Interviewer: The target is an importin N-terminal domain-containing protein from rosids, possibly just one domain of it, and the starting design is a 66-residue minibinder.

Target: MLLELFSFINTRYYGDILRGLFPLFGESEPDDAVRDNAAGAVARMIMAHPPSVPLNQVLPVFLKALPLKEDREESMAVYSCVSTLVLSSNQQILALVPELINLFAQVVVSPVETPEVKAQVGRAFSHLISLYGHQMQPLLSNLSPAHASALAAFAPKS

Starting design: PTVLEQNHGVIIPVLNALKKKAPEKDKQFYQDMIDAANAAQDDPEKIDQMLEELAVVVERAAKEAQ

The two are predicted to dock like this:
């Protein structure tokens, strides 16, 4: 009974909330802080109960809303969520490696993100290199020299 | 983090986003919900009730924006 009630509540509420949040991720949203808050909420929903979030539909929109632009209060929640999904080899986020590489490059060169956030992203990048190795070379070659150099600092040494 | 801490953390940024988009006459409604969520953050039953309320409020706000 408690498991059924808990499962019903989580699935019902998250679905309704996500449907209301989808318009806030688009480029048509003029307020960057609104988009950043929506991203923070989605990241927290994913971390609370991943099965209640349809990741195959949510992750492309979620990643396109990143990097955060104004509300740095959301940074740790958002980037820890992305890193956790990558480190656990979540199949839905691993379908979006080009998007992840572009995001990680922008985060690690950011003048405003903290070293702790960059370390989270760096661990995720290192994991991707461990999984895919040379297959990532075309994606890395498409980055600016500055972005590629910054990401290289997080590559695994062994 | 506990489910309680995560769900409180969902409620706040959603309400912040809705408040920022709302007409001035409606912003206090969202602020009152933010204050209630912060006052209840150690109360799992109240946080669950507020998640249900949030789903209704988000859907209403999305319809009014159309």
């Amino acid at each position: 009974m408690l498991l059924e009630l808990f499962s019903f509540i989580n699935t019902r509420y998250y679905g309704d909330i996500l449907r209301g949040l989808f318009p806030l991720f688009g480029e048509s949203e003029p307020d960057d802080a609104v988009r950043d808050n929506a991203a923070g909420a989605v990241a927290r929903m994913i971390m609370a109960h991943p099965p209640s979030v349809p990741l195959n539909q949510v992750l492309p929109v979620f990643l396109k809303a990143l990097p955060l632009k104004e509300d740095r209060e959301e940074s740790m929640a958002v980037y820890s969520c992305v890193s956790t999904l990558v480190l656990s080899s979540n199949q839905q986020i691993l379908a979006l490696v080009p998007e992840l590489i572009n995001l990680f490059a922008q985060v690690v060169v950011s003048p405003v993100e903290t070293p702790e956030v960059k370390a989270q992203v760096g661990r995720a990048f290192s994991h991707l290199i461990s999984l895919y190795g040379h297959q990532m070379q075309p994606l890395l070659s498409n980055l600016s020299p500055a972005h590629a150099s910054a990401l290289a600092a997080f590559a695994p040494k062994s | 983090p506990t489910v309680l801490e995560q769900n409180h953390g969902v409620i706040i940024p959603v309400l912040n986003a809705l408040k920022k988009k709302a007409p001035e006459k409606d912003k206090q409604f969202y602020q009152d919900m933010i204050d209630a969520a912060n006052a209840a953050q150690d109360d799992p039953e109240k946080i669950d009730q507020m998640l249900e309320e949030l789903a209704v409020v988000v859907e209403r706000a999305a319809k009014e924006a159309q």

How does the binder sit?

Designer: It lays helices 1 and 3 against a mostly helical surface. Along helix 1, binder V10 rests on target R44 and M45, V14 on L21, and A17 on V34, while N7 hydrogen-bonds to target Y14. From helix 3, E52 hydrogen-bonds to target Y13 and L54 meets target I17. Every structure and outcome here is a computed prediction, not a laboratory measurement.

Interviewer: With that as the reference, what does K21→Y do in helix 1?

Designer: It scores far below the reference. Binder K21 lies against target L24 and V34 and forms a salt bridge with E29, in a loop. Tyrosine leaves no reliable pose, probably because a rigid, uncharged ring cannot replace that flexible chain and positive tip.

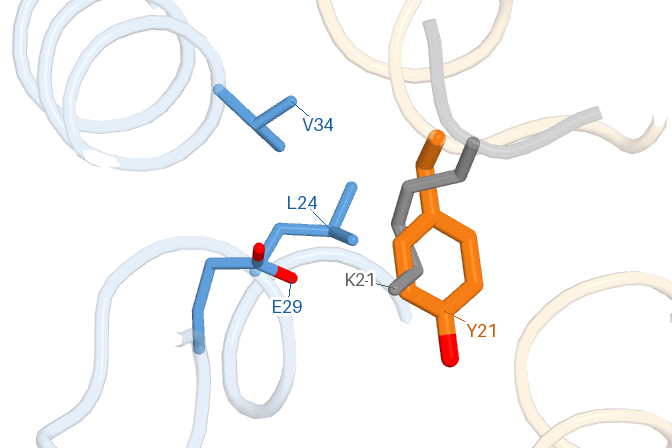
K21→Y near target L24, E29 and V34, with the old side chain gray, the new one orange and target residues blue. Dashes in these pictures mark polar contacts in a single prediction; the text follows the consensus of the predictions, so the two can differ.

Interviewer: And D48→E/A55→H, in helix 3?

Designer: The modelled interaction gets weaker. Binder E48 only grazes target F6, while H55 presses on Y13 and D16, which alanine merely brushed. Binder N7 loses its hydrogen bond to target Y14, so the larger side chains may shift the fit.

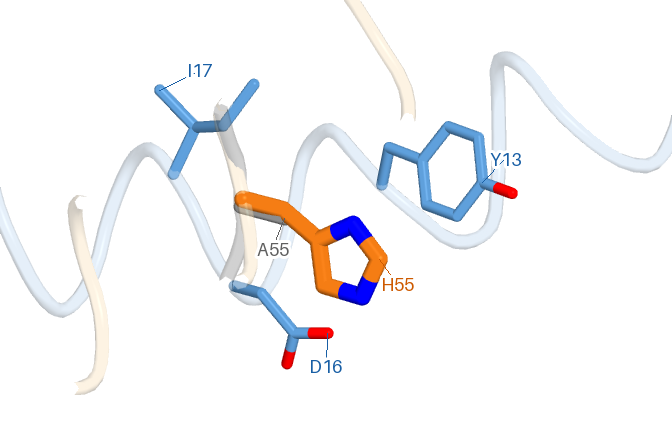
A55→H beside target Y13, D16 and I17.

Interviewer: What about N7→W/G9→Q?

Designer: This candidate falls far below the reference, with no dependable placement. Tryptophan removes the amide that bonds to target Y14, and glutamine adds bulk where glycine skims target R44. Either could be responsible.

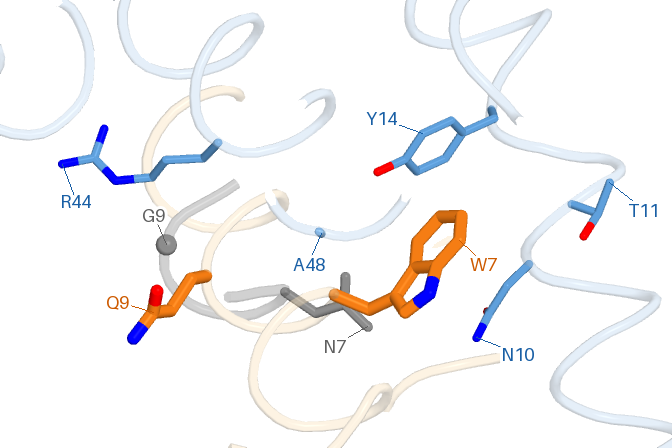
N7→W/G9→Q with target N10, Y14 and R44.

Interviewer: How does V3→L/K21→A/L51→V/L54→F fare?

Designer: The predicted interaction is much weaker, and the pose uncertain. Binder V3 has no steady contact, but alanine at 21 cannot bridge to target E29, and both helix 3 mutations reshape the surface facing target I17.

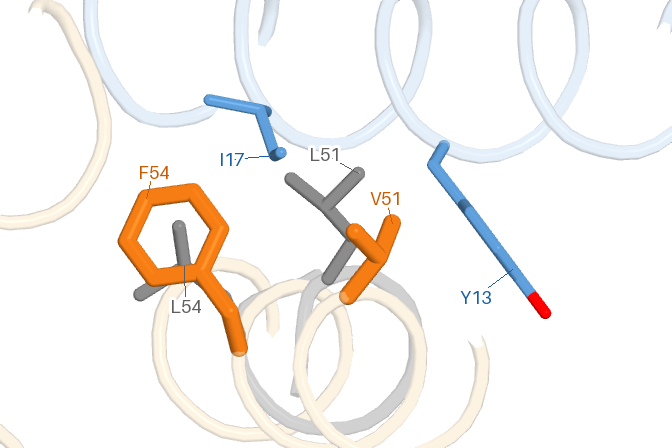
L51→V/L54→F laid onto the earlier pose, near target Y13 and I17.

Interviewer: What happens with D48→A alone?

Designer: It scores level with the reference, which stays. The aspartate hardly reaches target Y13 and alanine makes no lasting contact, so in this design there seems little to lose.

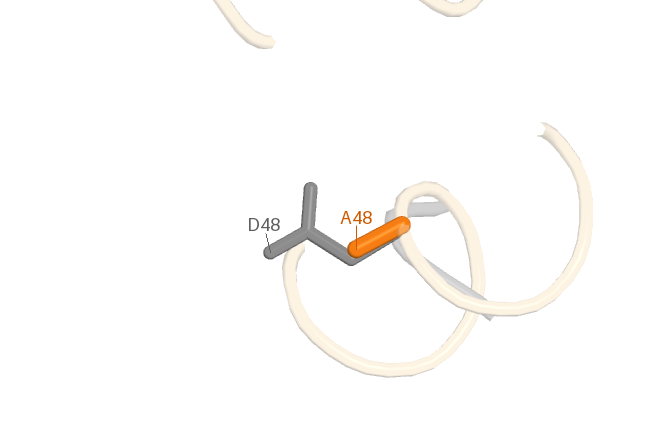
D48→A, with no target residue close enough to draw.

Interviewer: And K20→D/A55→V?

Designer: That scores far lower, without a convincing pose. Binder K20 lies along target A33 and V34; aspartate shortens it and brings negative charge near target D31. Branched valine may also fit poorly beside target Y13.

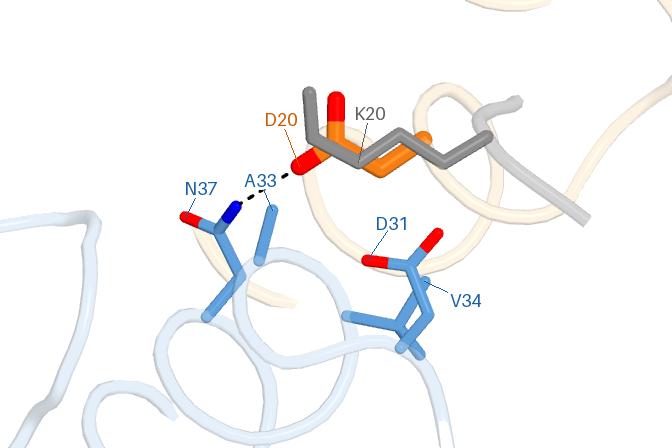
K20→D near target D31, A33 and V34.

Interviewer: What comes of N7→T/V14→L/K20→Q/K21→R, all in helix 1?

Designer: The modelled interaction weakens sharply, and the binder finds no settled position. Arginine keeps the charge facing target E29, but the residues meeting target Y14, L21 and A33 all change together, so no single cause stands out.

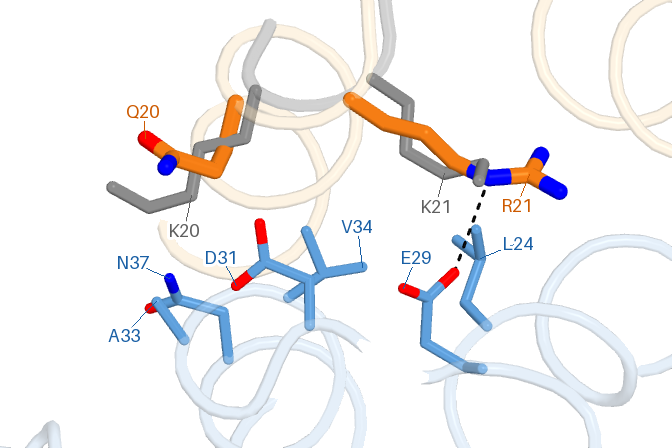
K20→Q/K21→R with target L24, E29, A33 and V34.

Interviewer: And Q6→N/V14→Y/A17→K/A55→L?

Designer: It lands far below the reference, with no trustworthy pose. Three small side chains grow where they face target L21, V34 and Y13, which suggests crowding. Asparagine also shortens the reach toward target A48.

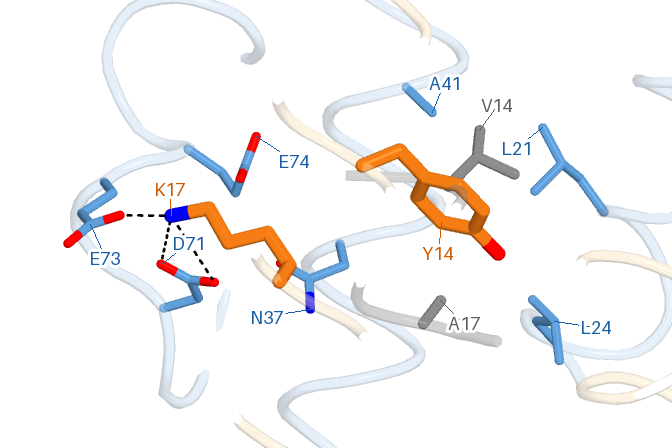
V14→Y/A17→K near target L21, L24 and N37.

Interviewer: How about A17→E/K20→R?

Designer: The predicted interaction becomes far weaker. Both original residues touch target V34, and with longer replacements no clear pose emerges. Arginine preserves the charge, making glutamate the more drastic substitution.

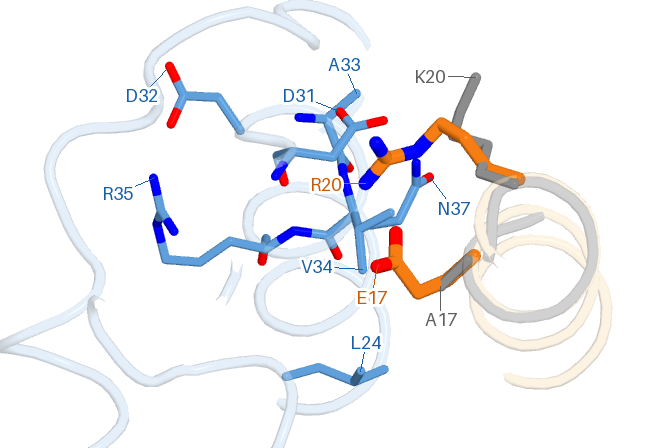
A17→E/K20→R laid onto the earlier pose, near target A33, V34 and N37.

Interviewer: And A17→E by itself?

Designer: It also scores far below, again without a reliable pose, so this mutation is enough to do the damage. A long, charged side chain probably has neither room nor enough water where a methyl group meets target V34.

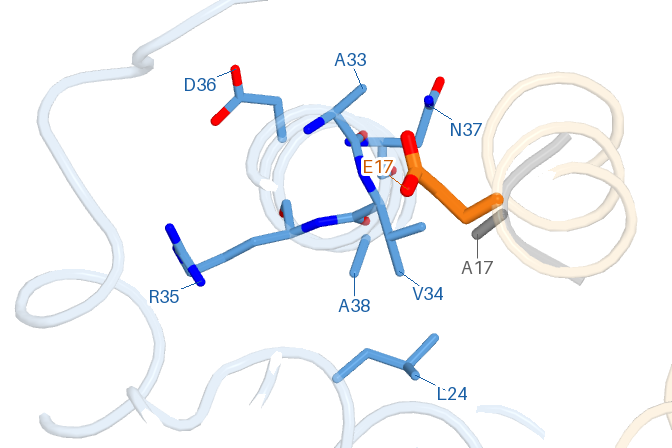
A17→E laid onto the earlier pose, near target V34, N37 and A38.

Interviewer: What does V10→G/K20→W/L51→Y/A55→F do?

Designer: The modelled interaction is much weaker, and the placement doubtful. Glycine removes the side chain resting on target R44 and M45, while three aromatic rings need space near A33, Y13 and I17. Lost packing and crowding are both plausible.

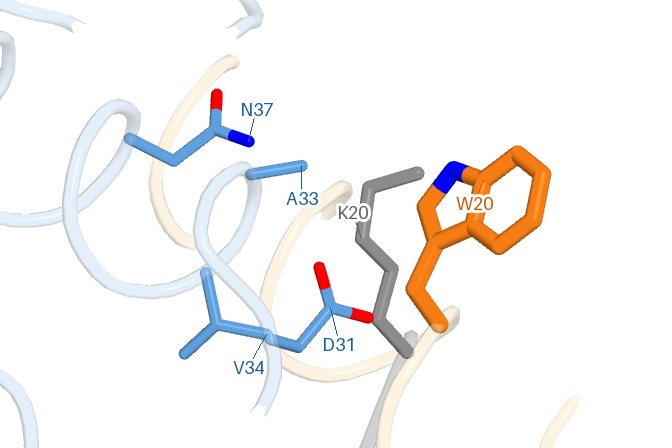
K20→W laid onto the earlier pose, near target D31, A33 and V34.

Interviewer: And A17→G/K21→R/D48→R/E59→Q?

Designer: This scores far above the reference and replaces it. Binder G17 only brushes target V34 and N37, and R21 keeps the bridge to E29. In helix 3, R48 touches target I9 and hydrogen-bonds to N10, while Q59 meets D16, which the glutamate did not. Binder G9 also gains a backbone hydrogen bond to target R44. Glycine may let the helix settle, and glutamine may relieve repulsion from D16, but the four share the credit.

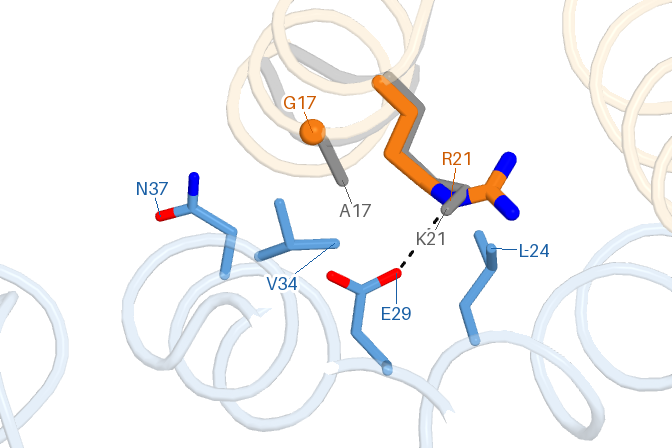
A17→G/K21→R with target L24, E29, V34 and N37.

Interviewer: From this reference, what about Q6→D/V10→I/K20→E/R21→G?

Designer: The score drops far below it, and the pose is no longer credible. Binder K20 and R21 pair with target D31 and E29; reversing one charge and deleting the other likely costs both bridges. The other mutations alter residues touching target R44.

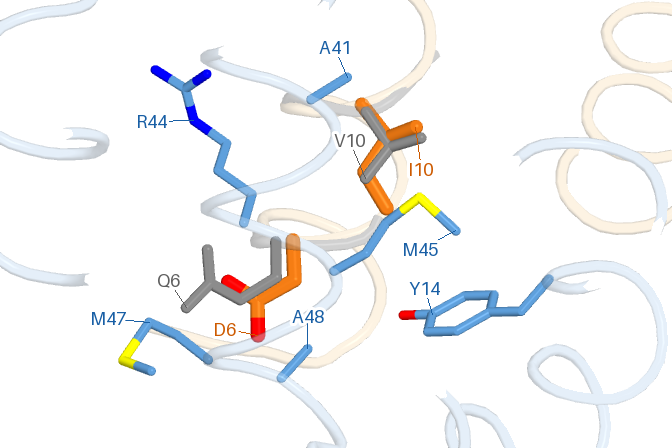
Q6→D/V10→I near target R44, M45 and A48.

Interviewer: What if position 48 reverts, with R48→D?

Designer: The modelled interaction gets stronger, and this becomes the reference. Aspartate trades the contacts with target I9 and N10 for a salt bridge to R12, which it lacked in the starting design. Negative charge seems to suit the spot in this setting, so the earlier gain apparently came despite R48.

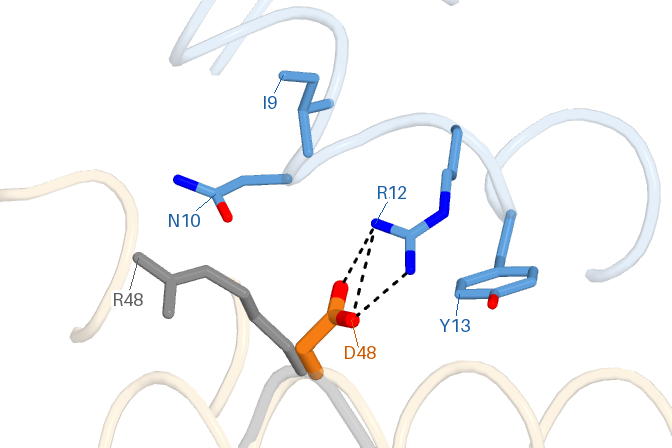
R48→D with target I9, N10, R12 and Y13.

Interviewer: How does Q6→D/G17→Y/D48→W/V58→Y compare?

Designer: It scores far below, with no firm pose. Tryptophan gives up the bridge to target R12. The tyrosines face tight spots, one at target V34 and N37 and the other at I17, G20 and L21, so clashes are likely.

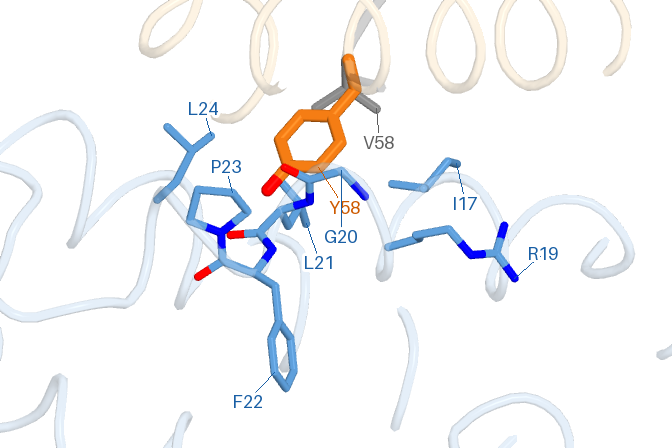
V58→Y laid onto the earlier pose, near target I17, G20 and L21.

Interviewer: And N7→D?

Designer: The predicted interaction weakens greatly. Binder D7 still hydrogen-bonds to target Y14, but loses its packing there and the bond to the backbone of target N10. Binder Q6 also slips off target R44. Asparagine can donate a hydrogen bond and charged aspartate cannot, which may explain the cost of so similar a shape.

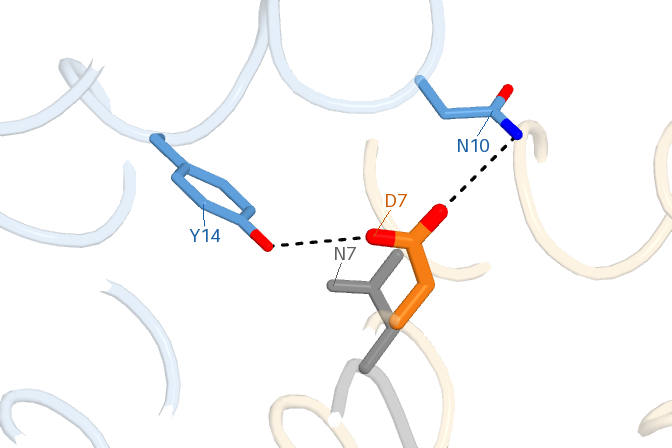
N7→D beside target N10 and Y14.

Interviewer: What about P13→S/R21→K?

Designer: It scores above the reference and is carried forward. Where proline contacted target N37, serine rests on A41 and hydrogen-bonds to R44 and E74. Binder G17 and K20 now bond to N37, although the G9 bond to target R44 and the K20 bridge to D31 go. Lysine at 21 keeps arginine's contacts, so serine is the likelier contributor, though it isn't isolated.

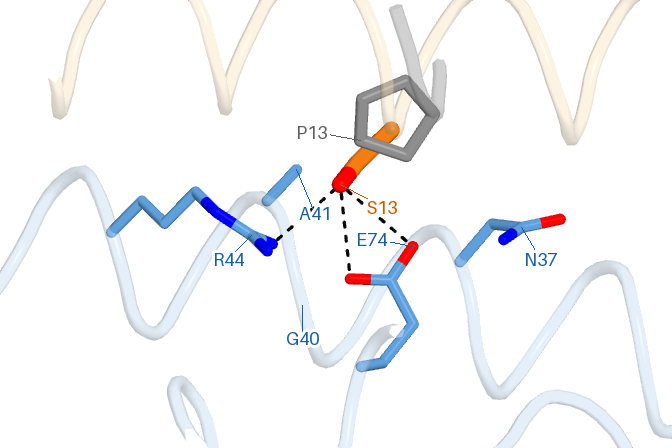
P13→S with target N37, A41, R44 and E74.

Interviewer: And Q6→R/D48→L?

Designer: The modelled interaction gets weaker. Binder R6 reaches target M47 as well as A48, and L48 lies against I9, N10 and Y13, but the salt bridge to R12 disappears. The added packing may not repay that loss, though arginine could also be at fault.

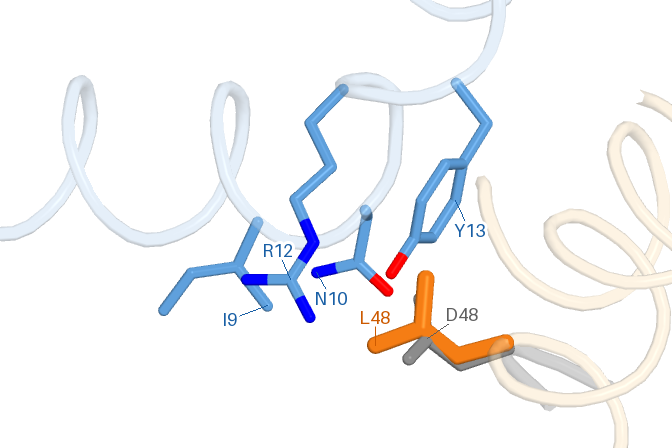
D48→L with target I9, N10, R12 and Y13.

Interviewer: Which design is best overall?

Designer: The one carrying P13→S/A17→G/E59→Q relative to the start. It scores far above the starting design, with a confidently predicted interface.

Its sequence: PTVLEQNHGVIISVLNGLKKKAPEKDKQFYQDMIDAANAAQDDPEKIDQMLEELAVVVQRAAKEAQ

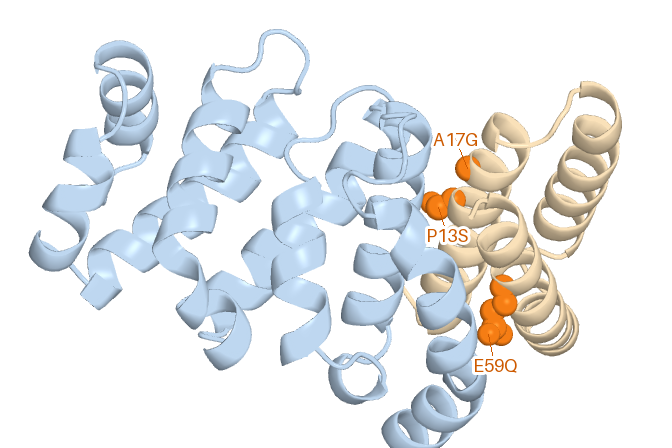
The final complex, with the target pale blue, the binder pale orange and side chains that differ from the start as orange spheres.

Interviewer: So what does this target want from a binder?

Designer: On helix 1, the predictions favor an amide at 7 for target N10 and Y14, and a very small residue at 17 beside V34 and N37. They favor a long, positive side chain at 21, lysine or arginine, for target E29. The best design also uses serine at 13 for target R44 and E74, lysine at 20 for N37 and D71, and valines at 10 and 14 against M45 and L21.

On helix 3, they favor aspartate at 48 when it can reach target R12. Binder E52 bonds to target Y13, L54 and V58 cover I17, and small A55 and neutral Q59 meet D16, though these positions are never varied alone. The clearest things to avoid are acids at 7 or 17 and tyrosine at 21. Extra bulk at 14, 55 or 58 also looks unfavorable, on the weaker evidence of combined mutations.